Scientist: The target is CueR, a helix-turn-helix transcriptional regulator from Gammaproteobacteria. The site is mostly helical, with adjoining loops and a short stretch of strand.

The target sequence is: MNIGELAKQSGLAASRIRFYEAEGLISQVGRQANGYRRYAPEALQTLQLIQSAQQAGFTLQELKALMPVEGEHKREELIEGLERKVAQIEVMQEQLAQSKARLRAVIETVRSHPEDMPCSMGKKQVQLALSSKPQANSPKLDT

The starting 90-residue minibinder is: MSELEKALLELKKFAEEEVKKYKGDIVDVDVFPREEEENLLGVVLVIMNKKGDSAFGNLGSKLTEEEILNNQDKLKEKVKEFVKKVMENQ

Structure prediction before any mutation:
């Protein structure tokens, strides 16, 4: 298929497909007599894999390591790479959970002093809440 | 649509308008993020002609999402420079 057909079927801009080809992620491409590129049907499947992996936060280098160059990847190395990515995601999830908990504590602090809290004092209480470690048992913040 | 997606779409539209300022056979333009390291992005601009010949520009590398959102004017300047370089050097 030509690049226009591949772009239509993949939903990607033709220029983005060319970028992935130049990066070495798409190799099933030849030249027609008029000099235009012709892509094998496998190129569509490769593009769909690239899109899914990018949505999962894989870097371009990680993508290249996960896409088999014919025949030589050990199953164990693939599993280890995928496990490392899962562990990275779990760390990010924990950091987001801590940030959410800190913001919830700040919101509760502001709600507990609604009437006479000046803007400058509100900023100080927000700064204190954001700079402390998350502690569910802090007596001044657990009211 | 995320704020990052909106910013990149605006950059793409800006690049499309910059390309139109030059005489040429450009048929496709795209701007998109590339994961480089954990939470660090590159911003890629691609310009393609009728024959499928392409020019690739790196508008920025190792940027956080916040850095992209806060530096859109600088990214637009880089678009102008890249488009001028490509369209004038053929």

Colleague: All the structures and binding effects we discuss are computed, not measured.

Scientist: Would p.Glu37Asp make the binder better?

Colleague: Probably not; it looks unchanged. The mutation shortens an acidic side chain in the binder's first strand, and neither version docks convincingly. The start remains our reference, the best design so far.

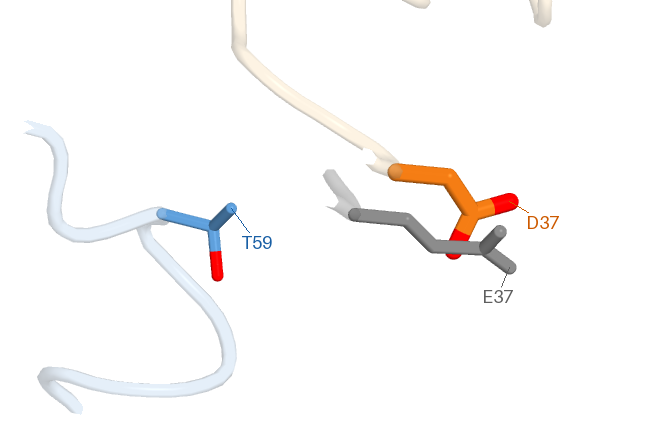
Binder mutation p.Glu37Asp near target Thr59, with the old side chain gray, the new one orange and target residues blue. Here and below, any dashes link polar atoms that lie close in one sampled model; the description keeps to bonds found in a majority of the models.

Scientist: Can p.Glu35Val be regarded as beneficial for engaging the target?

Colleague: Yes, the predicted benefit is large. A definite pose appears, with this first-strand valine against target Phe58 and Thr59. That loop probably suits a compact hydrophobic group better than a charge. This mutant becomes the reference.

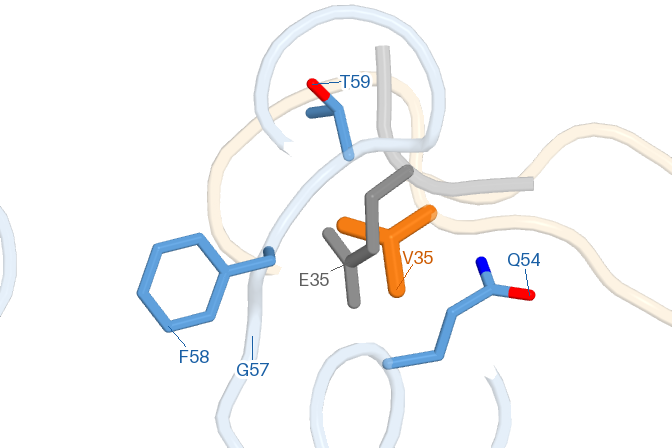
Mutation p.Glu35Val beside target Gln54, Gly57, Phe58 and Thr59.

Scientist: If the binder carried p.Val35Asp and p.Glu36Leu, would binding get stronger?

Colleague: No, it is predicted to weaken sharply, with no reliable pose. Binder Glu36 only grazes target Thr59, so I suspect the charge replacing valine beside target Phe58, though the mutations aren't separated.

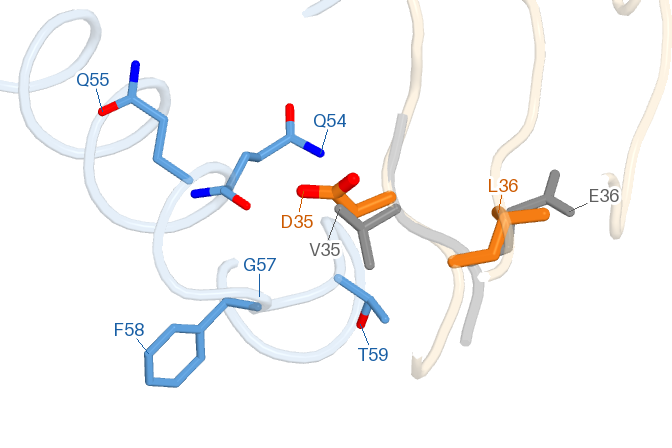
Mutations p.Val35Asp and p.Glu36Leu overlaid on the reference pose near target Phe58 and Thr59.

Scientist: Would p.Asp28Ser with p.Glu37Arg improve the binder?

Colleague: Probably not; it looks worse. In the first strand, serine still hydrogen-bonds to target Ser15 and adds bonds to the target backbone, but loses aspartate's packing against target Ala14. Binder residue 37 skims target Thr59 either way. These contacts don't clearly explain the decline.

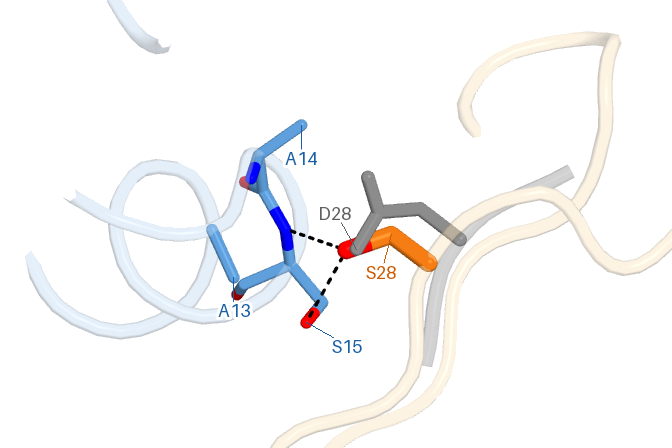
Mutation p.Asp28Ser beside target Ala13, Ala14 and Ser15.

Scientist: Can p.Phe32Gln be considered beneficial?

Colleague: No, it is predicted to be very detrimental. The binder's first-strand phenylalanine rests against target Arg16 and Phe19. Polar glutamine presumably cannot replace that ring's packing, and docking becomes uncertain.

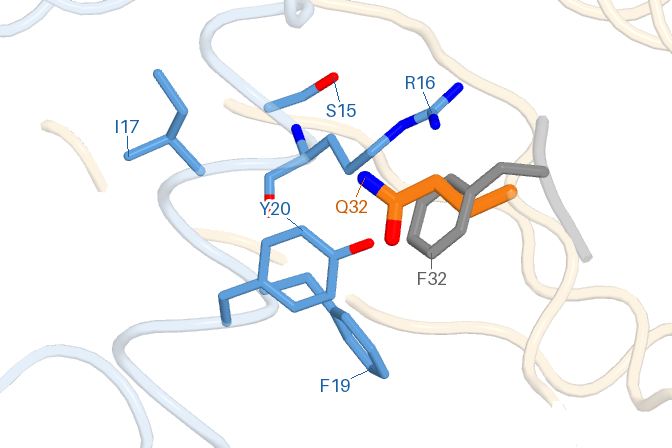
Mutation p.Phe32Gln overlaid on the reference pose near target Arg16 and Phe19.

Scientist: With p.Phe32Tyr and p.Glu36Gln, would binding strengthen?

Colleague: No, modelled binding weakens greatly, and no clear pose remains. Tyrosine adds a hydroxyl to the ring beside target Arg16 and Phe19, while glutamine removes a charge near target Thr59. This pair alone cannot assign the blame.

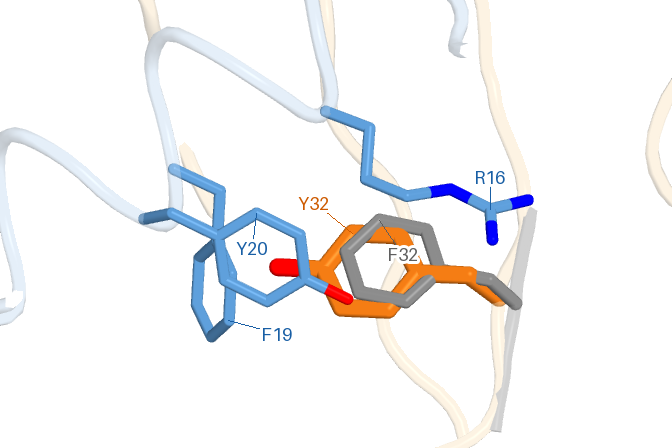
Mutation p.Phe32Tyr overlaid on the reference pose near target Arg16, Phe19 and Tyr20.

Scientist: Would p.Glu38Ile with p.Ile47Met make a better binder?

Colleague: Probably, yes. In a binder loop, glutamate contacts only target Met92, whereas isoleucine also reaches Gln88 and Ile89 on that helix, plausibly a better hydrophobic fit. The second-strand methionine brushes target Ser15, where its predecessor has no consistent contact. Binder Val35 also gains packing against target Gln54 and Gly57, plus a hydrogen bond from its backbone to that glutamine. Neither mutation earns sole credit, and both enter the reference.

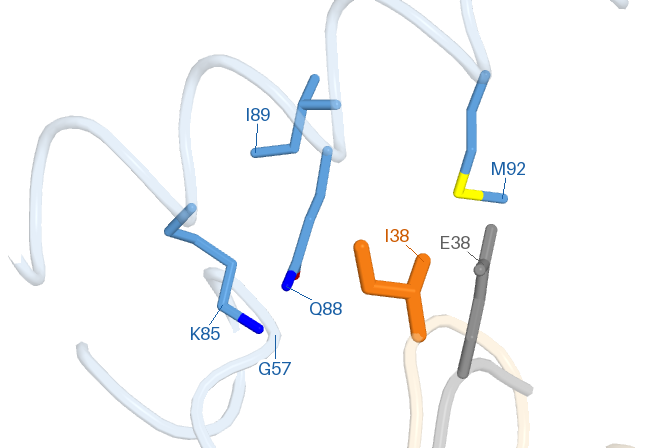
Mutation p.Glu38Ile beside target Gln88, Ile89 and Met92.

Scientist: Can p.Arg34Glu with p.Ile38Val be regarded as helpful?

Colleague: No, the pair is predicted to be detrimental. Binder residue 34, in the first strand, still meets target Leu60 despite its reversed charge. The smaller valine keeps target Met92 but loses Gln88 and Ile89, and binder Val35 loses its hydrogen bond to target Gln54. Either loss could contribute.

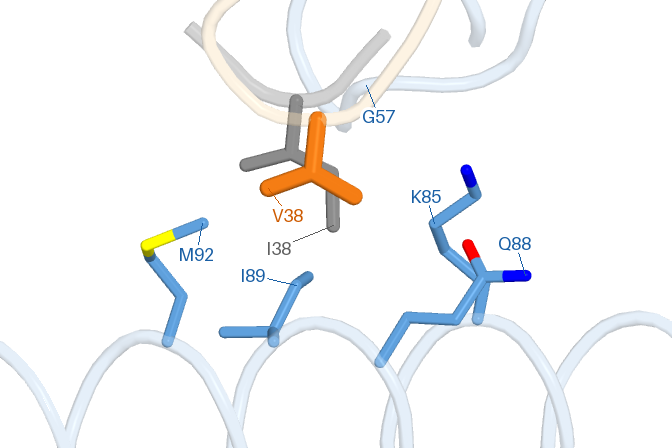
Mutation p.Ile38Val beside target Gln88, Ile89 and Met92.

Scientist: If the binder carried p.Ile38Lys and p.Met48Arg, would it bind more tightly?

Colleague: No, expected binding is far weaker, without a dependable pose. Charges replace two hydrophobic binder residues: Ile38 against the target's Met92 helix, and second-strand Met48 against target Ala14, Ser15 and Arg18. The new arginine may also repel that target arginine.

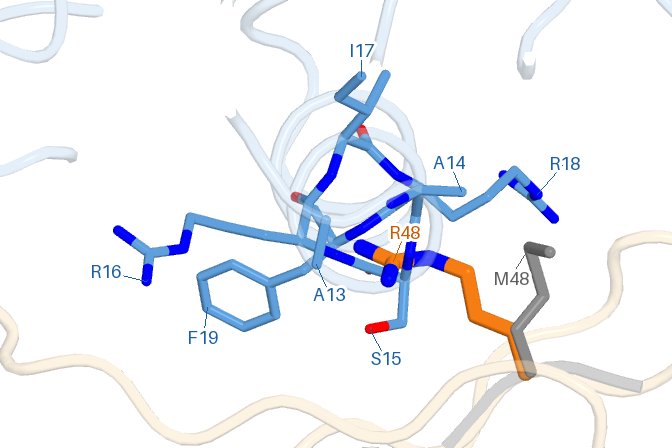
Mutation p.Met48Arg overlaid on the reference pose near target Ala14, Ser15 and Arg18.

Scientist: Would p.Val46Ala make the binder better?

Colleague: Probably, yes. This second-strand residue keeps contact with target Ser15 and gives up Phe19, while binder Asp28 gains packing against target Ala13. A smaller side chain may let the sheet settle more snugly. The reference now includes this alanine.

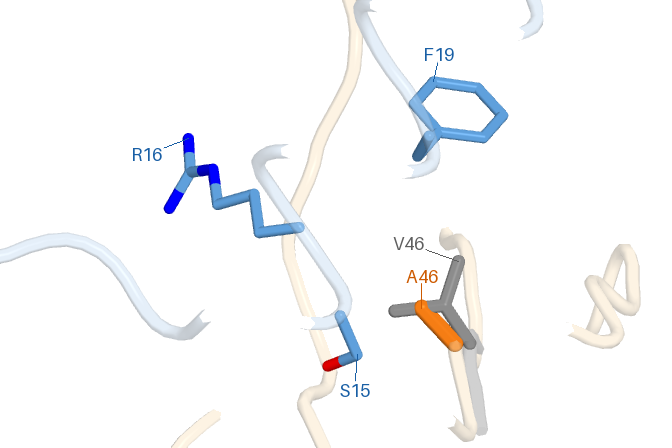
Mutation p.Val46Ala beside target Ser15, Arg16 and Phe19.

Scientist: Can p.Ile38Asp with p.Gly52Trp be counted as beneficial?

Colleague: No, the predicted harm is large, and the binder's placement becomes unclear. Aspartate puts a charge where isoleucine meets target Ile89 and Met92. Tryptophan might crowd the binder's third strand, where the Gly52 backbone hydrogen-bonds to target Arg18.

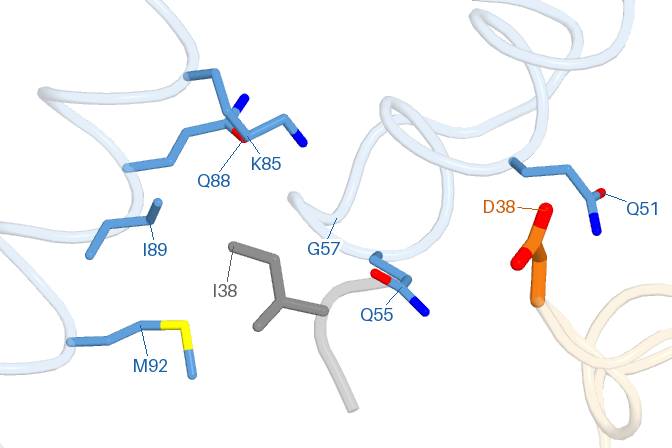
Mutation p.Ile38Asp overlaid on the reference pose near target Gln88, Ile89 and Met92.

Scientist: With p.Lys50Ile and p.Asp53Trp, would binding get stronger?

Colleague: No, computed binding falls steeply. The binder's loop Lys50 and third-strand Asp53 lightly touch target Tyr36 and Arg18, respectively, and neither hydrophobic replacement holds a contact. Binder Val35 also loses its bond to target Gln54. Such modest changes explain the drop only partly.

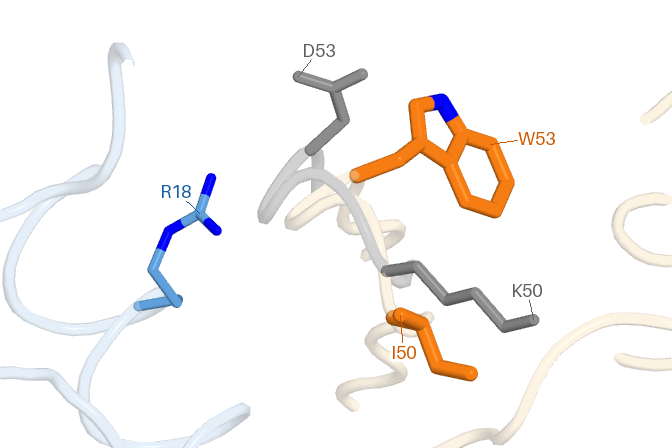
Mutations p.Lys50Ile and p.Asp53Trp near target Arg18.

Scientist: Would p.Phe32Tyr alone improve things?

Colleague: Probably not; it looks far worse. The ring still lies against target Arg16 and Phe19, but the bond between binder Val35 and target Gln54 disappears. Accommodating the hydroxyl may shift the strand, and could also account for the earlier tyrosine mutant's result.

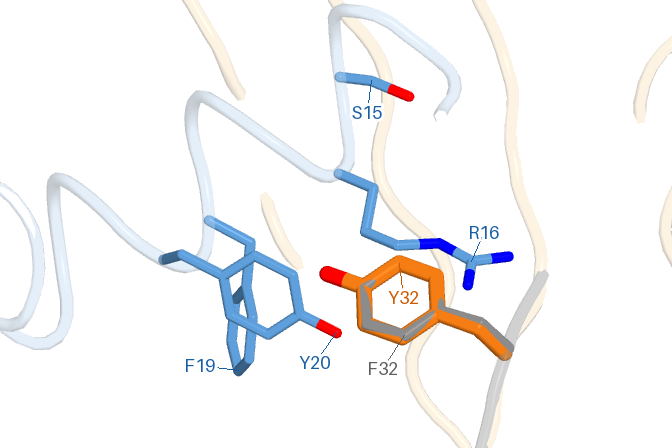
Mutation p.Phe32Tyr beside target Ser15, Arg16, Phe19 and Tyr20.

Scientist: Can p.Ala46Tyr be regarded as beneficial?

Colleague: No, it is strongly detrimental in the predictions. Tyrosine reaches target Arg18 as well as Ser15, and binder Asp30 and Phe32 gain contacts with that serine. However, binder Asp28 loses its packing against target Ala13 and Ala14 and its bond to the target's Ser15 backbone. Bulk here seems to displace the neighbouring strand, consistent with alanine outperforming valine.

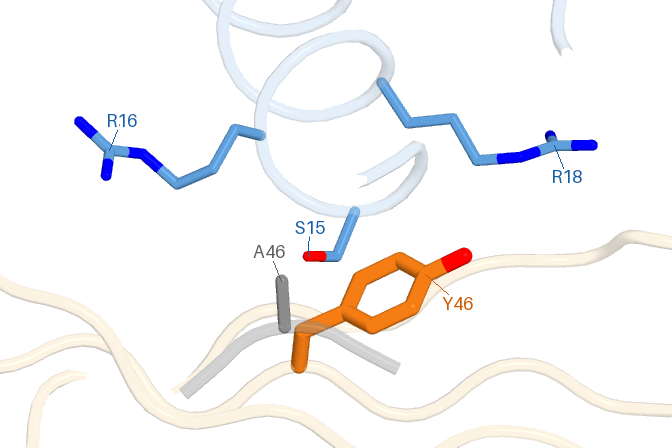
Mutation p.Ala46Tyr beside target Ser15, Arg16 and Arg18.

Scientist: If the binder carried p.Asn39Tyr and p.Phe56Ile, would binding strengthen?

Colleague: No, it is expected to weaken. The loop tyrosine turns a glancing contact with target Met92 into packing, but the third-strand isoleucine retains only target Phe19, losing Arg18 and Ala22. The binder backbone gains a bond from Ala46 to target Ser15 and loses the one from Val35 to target Gln54. Removing the broad ring may outweigh the gains.

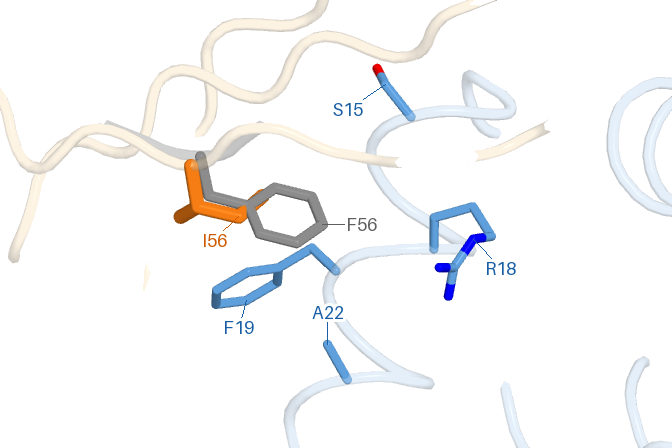
Mutation p.Phe56Ile beside target Arg18, Phe19 and Ala22.

Scientist: Would p.Ile38Trp with p.Gly52Gln make the binder better?

Colleague: Probably not; it looks about the same. Tryptophan keeps target Met92 but loses Gln88 and Ile89. Glutamine preserves the backbone bond to target Arg18, adding hydrogen bonds to target Arg37 and packing against target Tyr36. Gains and losses may cancel, and the reference stays.

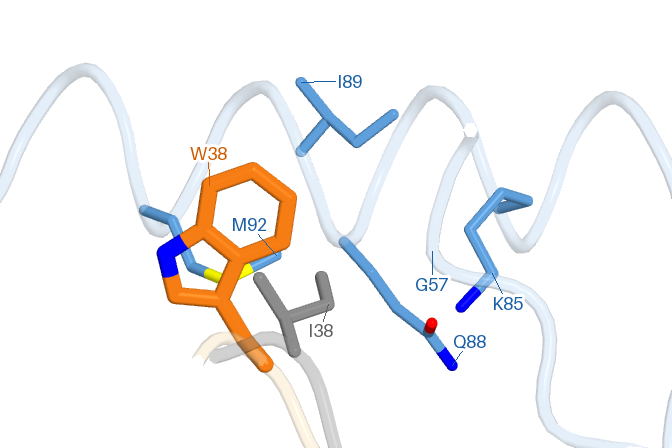
Mutation p.Ile38Trp beside target Gln88, Ile89 and Met92.

Scientist: Can p.Phe56Asp be considered helpful for engagement?

Colleague: No, it is predicted to be highly detrimental, with no convincing pose. A short, charged side chain probably cannot cover target Arg18, Phe19 and Ala22 as the ring does.

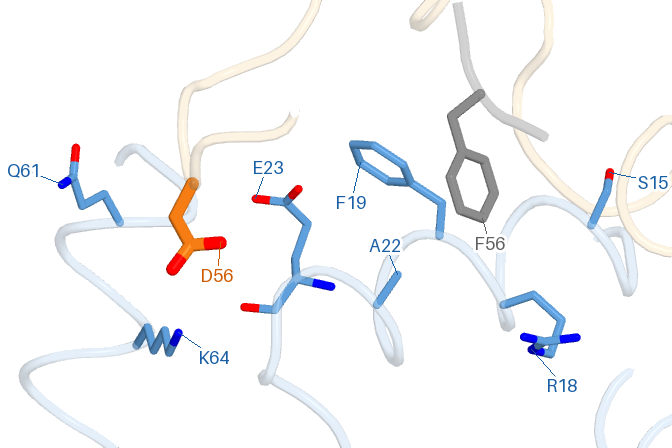
Mutation p.Phe56Asp overlaid on the reference pose near target Arg18, Phe19 and Ala22.

Scientist: With p.Asp28Arg and p.Ile38Lys, would binding get stronger?

Colleague: No, predicted binding is much weaker, and docking is unreliable. Long arginine replaces the aspartate hydrogen-bonded to target Ser15, while lysine brings a charge toward target Ile89 and Met92. Either could be responsible.

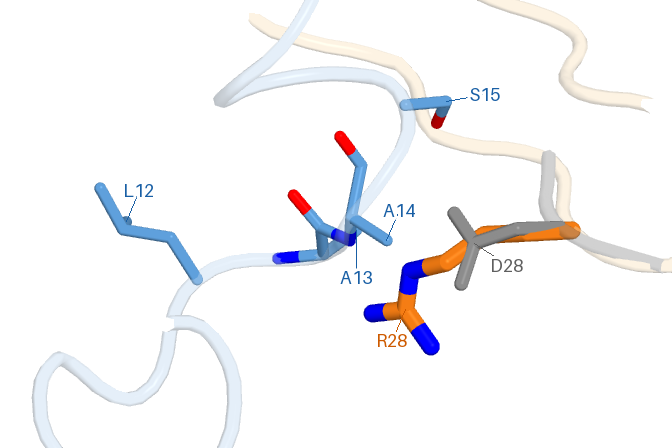
Mutation p.Asp28Arg overlaid on the reference pose near target Ala13, Ala14 and Ser15.

Scientist: Which design comes out best overall?

Colleague: The reference carrying p.Glu35Val, p.Glu38Ile, p.Val46Ala and p.Ile47Met, which is predicted to bind far better than the start.

Its sequence is: MSELEKALLELKKFAEEEVKKYKGDIVDVDVFPRVEEINLLGVVLAMMNKKGDSAFGNLGSKLTEEEILNNQDKLKEKVKEFVKKVMENQ

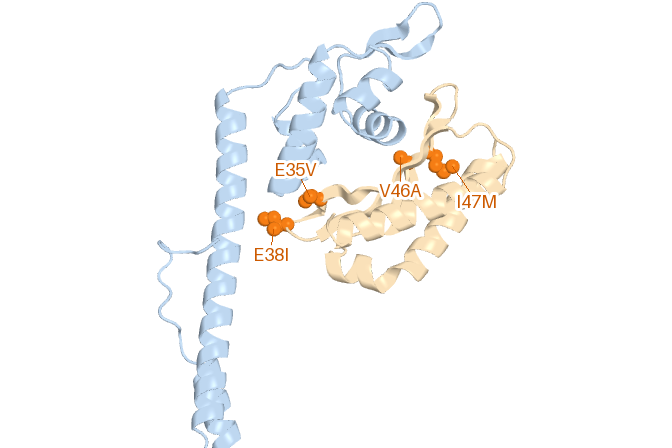
The final complex, with the target pale blue, the binder pale orange and side chains differing from the start as orange spheres.

Scientist: So what does this target want from a binder?

Colleague: The predictions favor a largely hydrophobic sheet face. On the binder, that means compact Val35 against the target's Gly57 to Thr59 loop, Phe32 and Phe56 around target Phe19, and a small residue at 46 against target Ser15. Paired mutations suggest, less directly, keeping binder Ile38 against target Ile89 and Met92, and binder Met48 near target Ala14 and Arg18.

Hydrogen bonds complete the modelled interface: binder Asp28 and the Asp30 backbone to target Ser15, binder Ser54 and the Gly52 backbone to target Arg18, and the binder's Val35 backbone to target Gln54. In the binder, the predictions disfavor acidic residues at 35 or 56, glutamine or even tyrosine at 32, bulk at 46 and, probably, either charge at 38.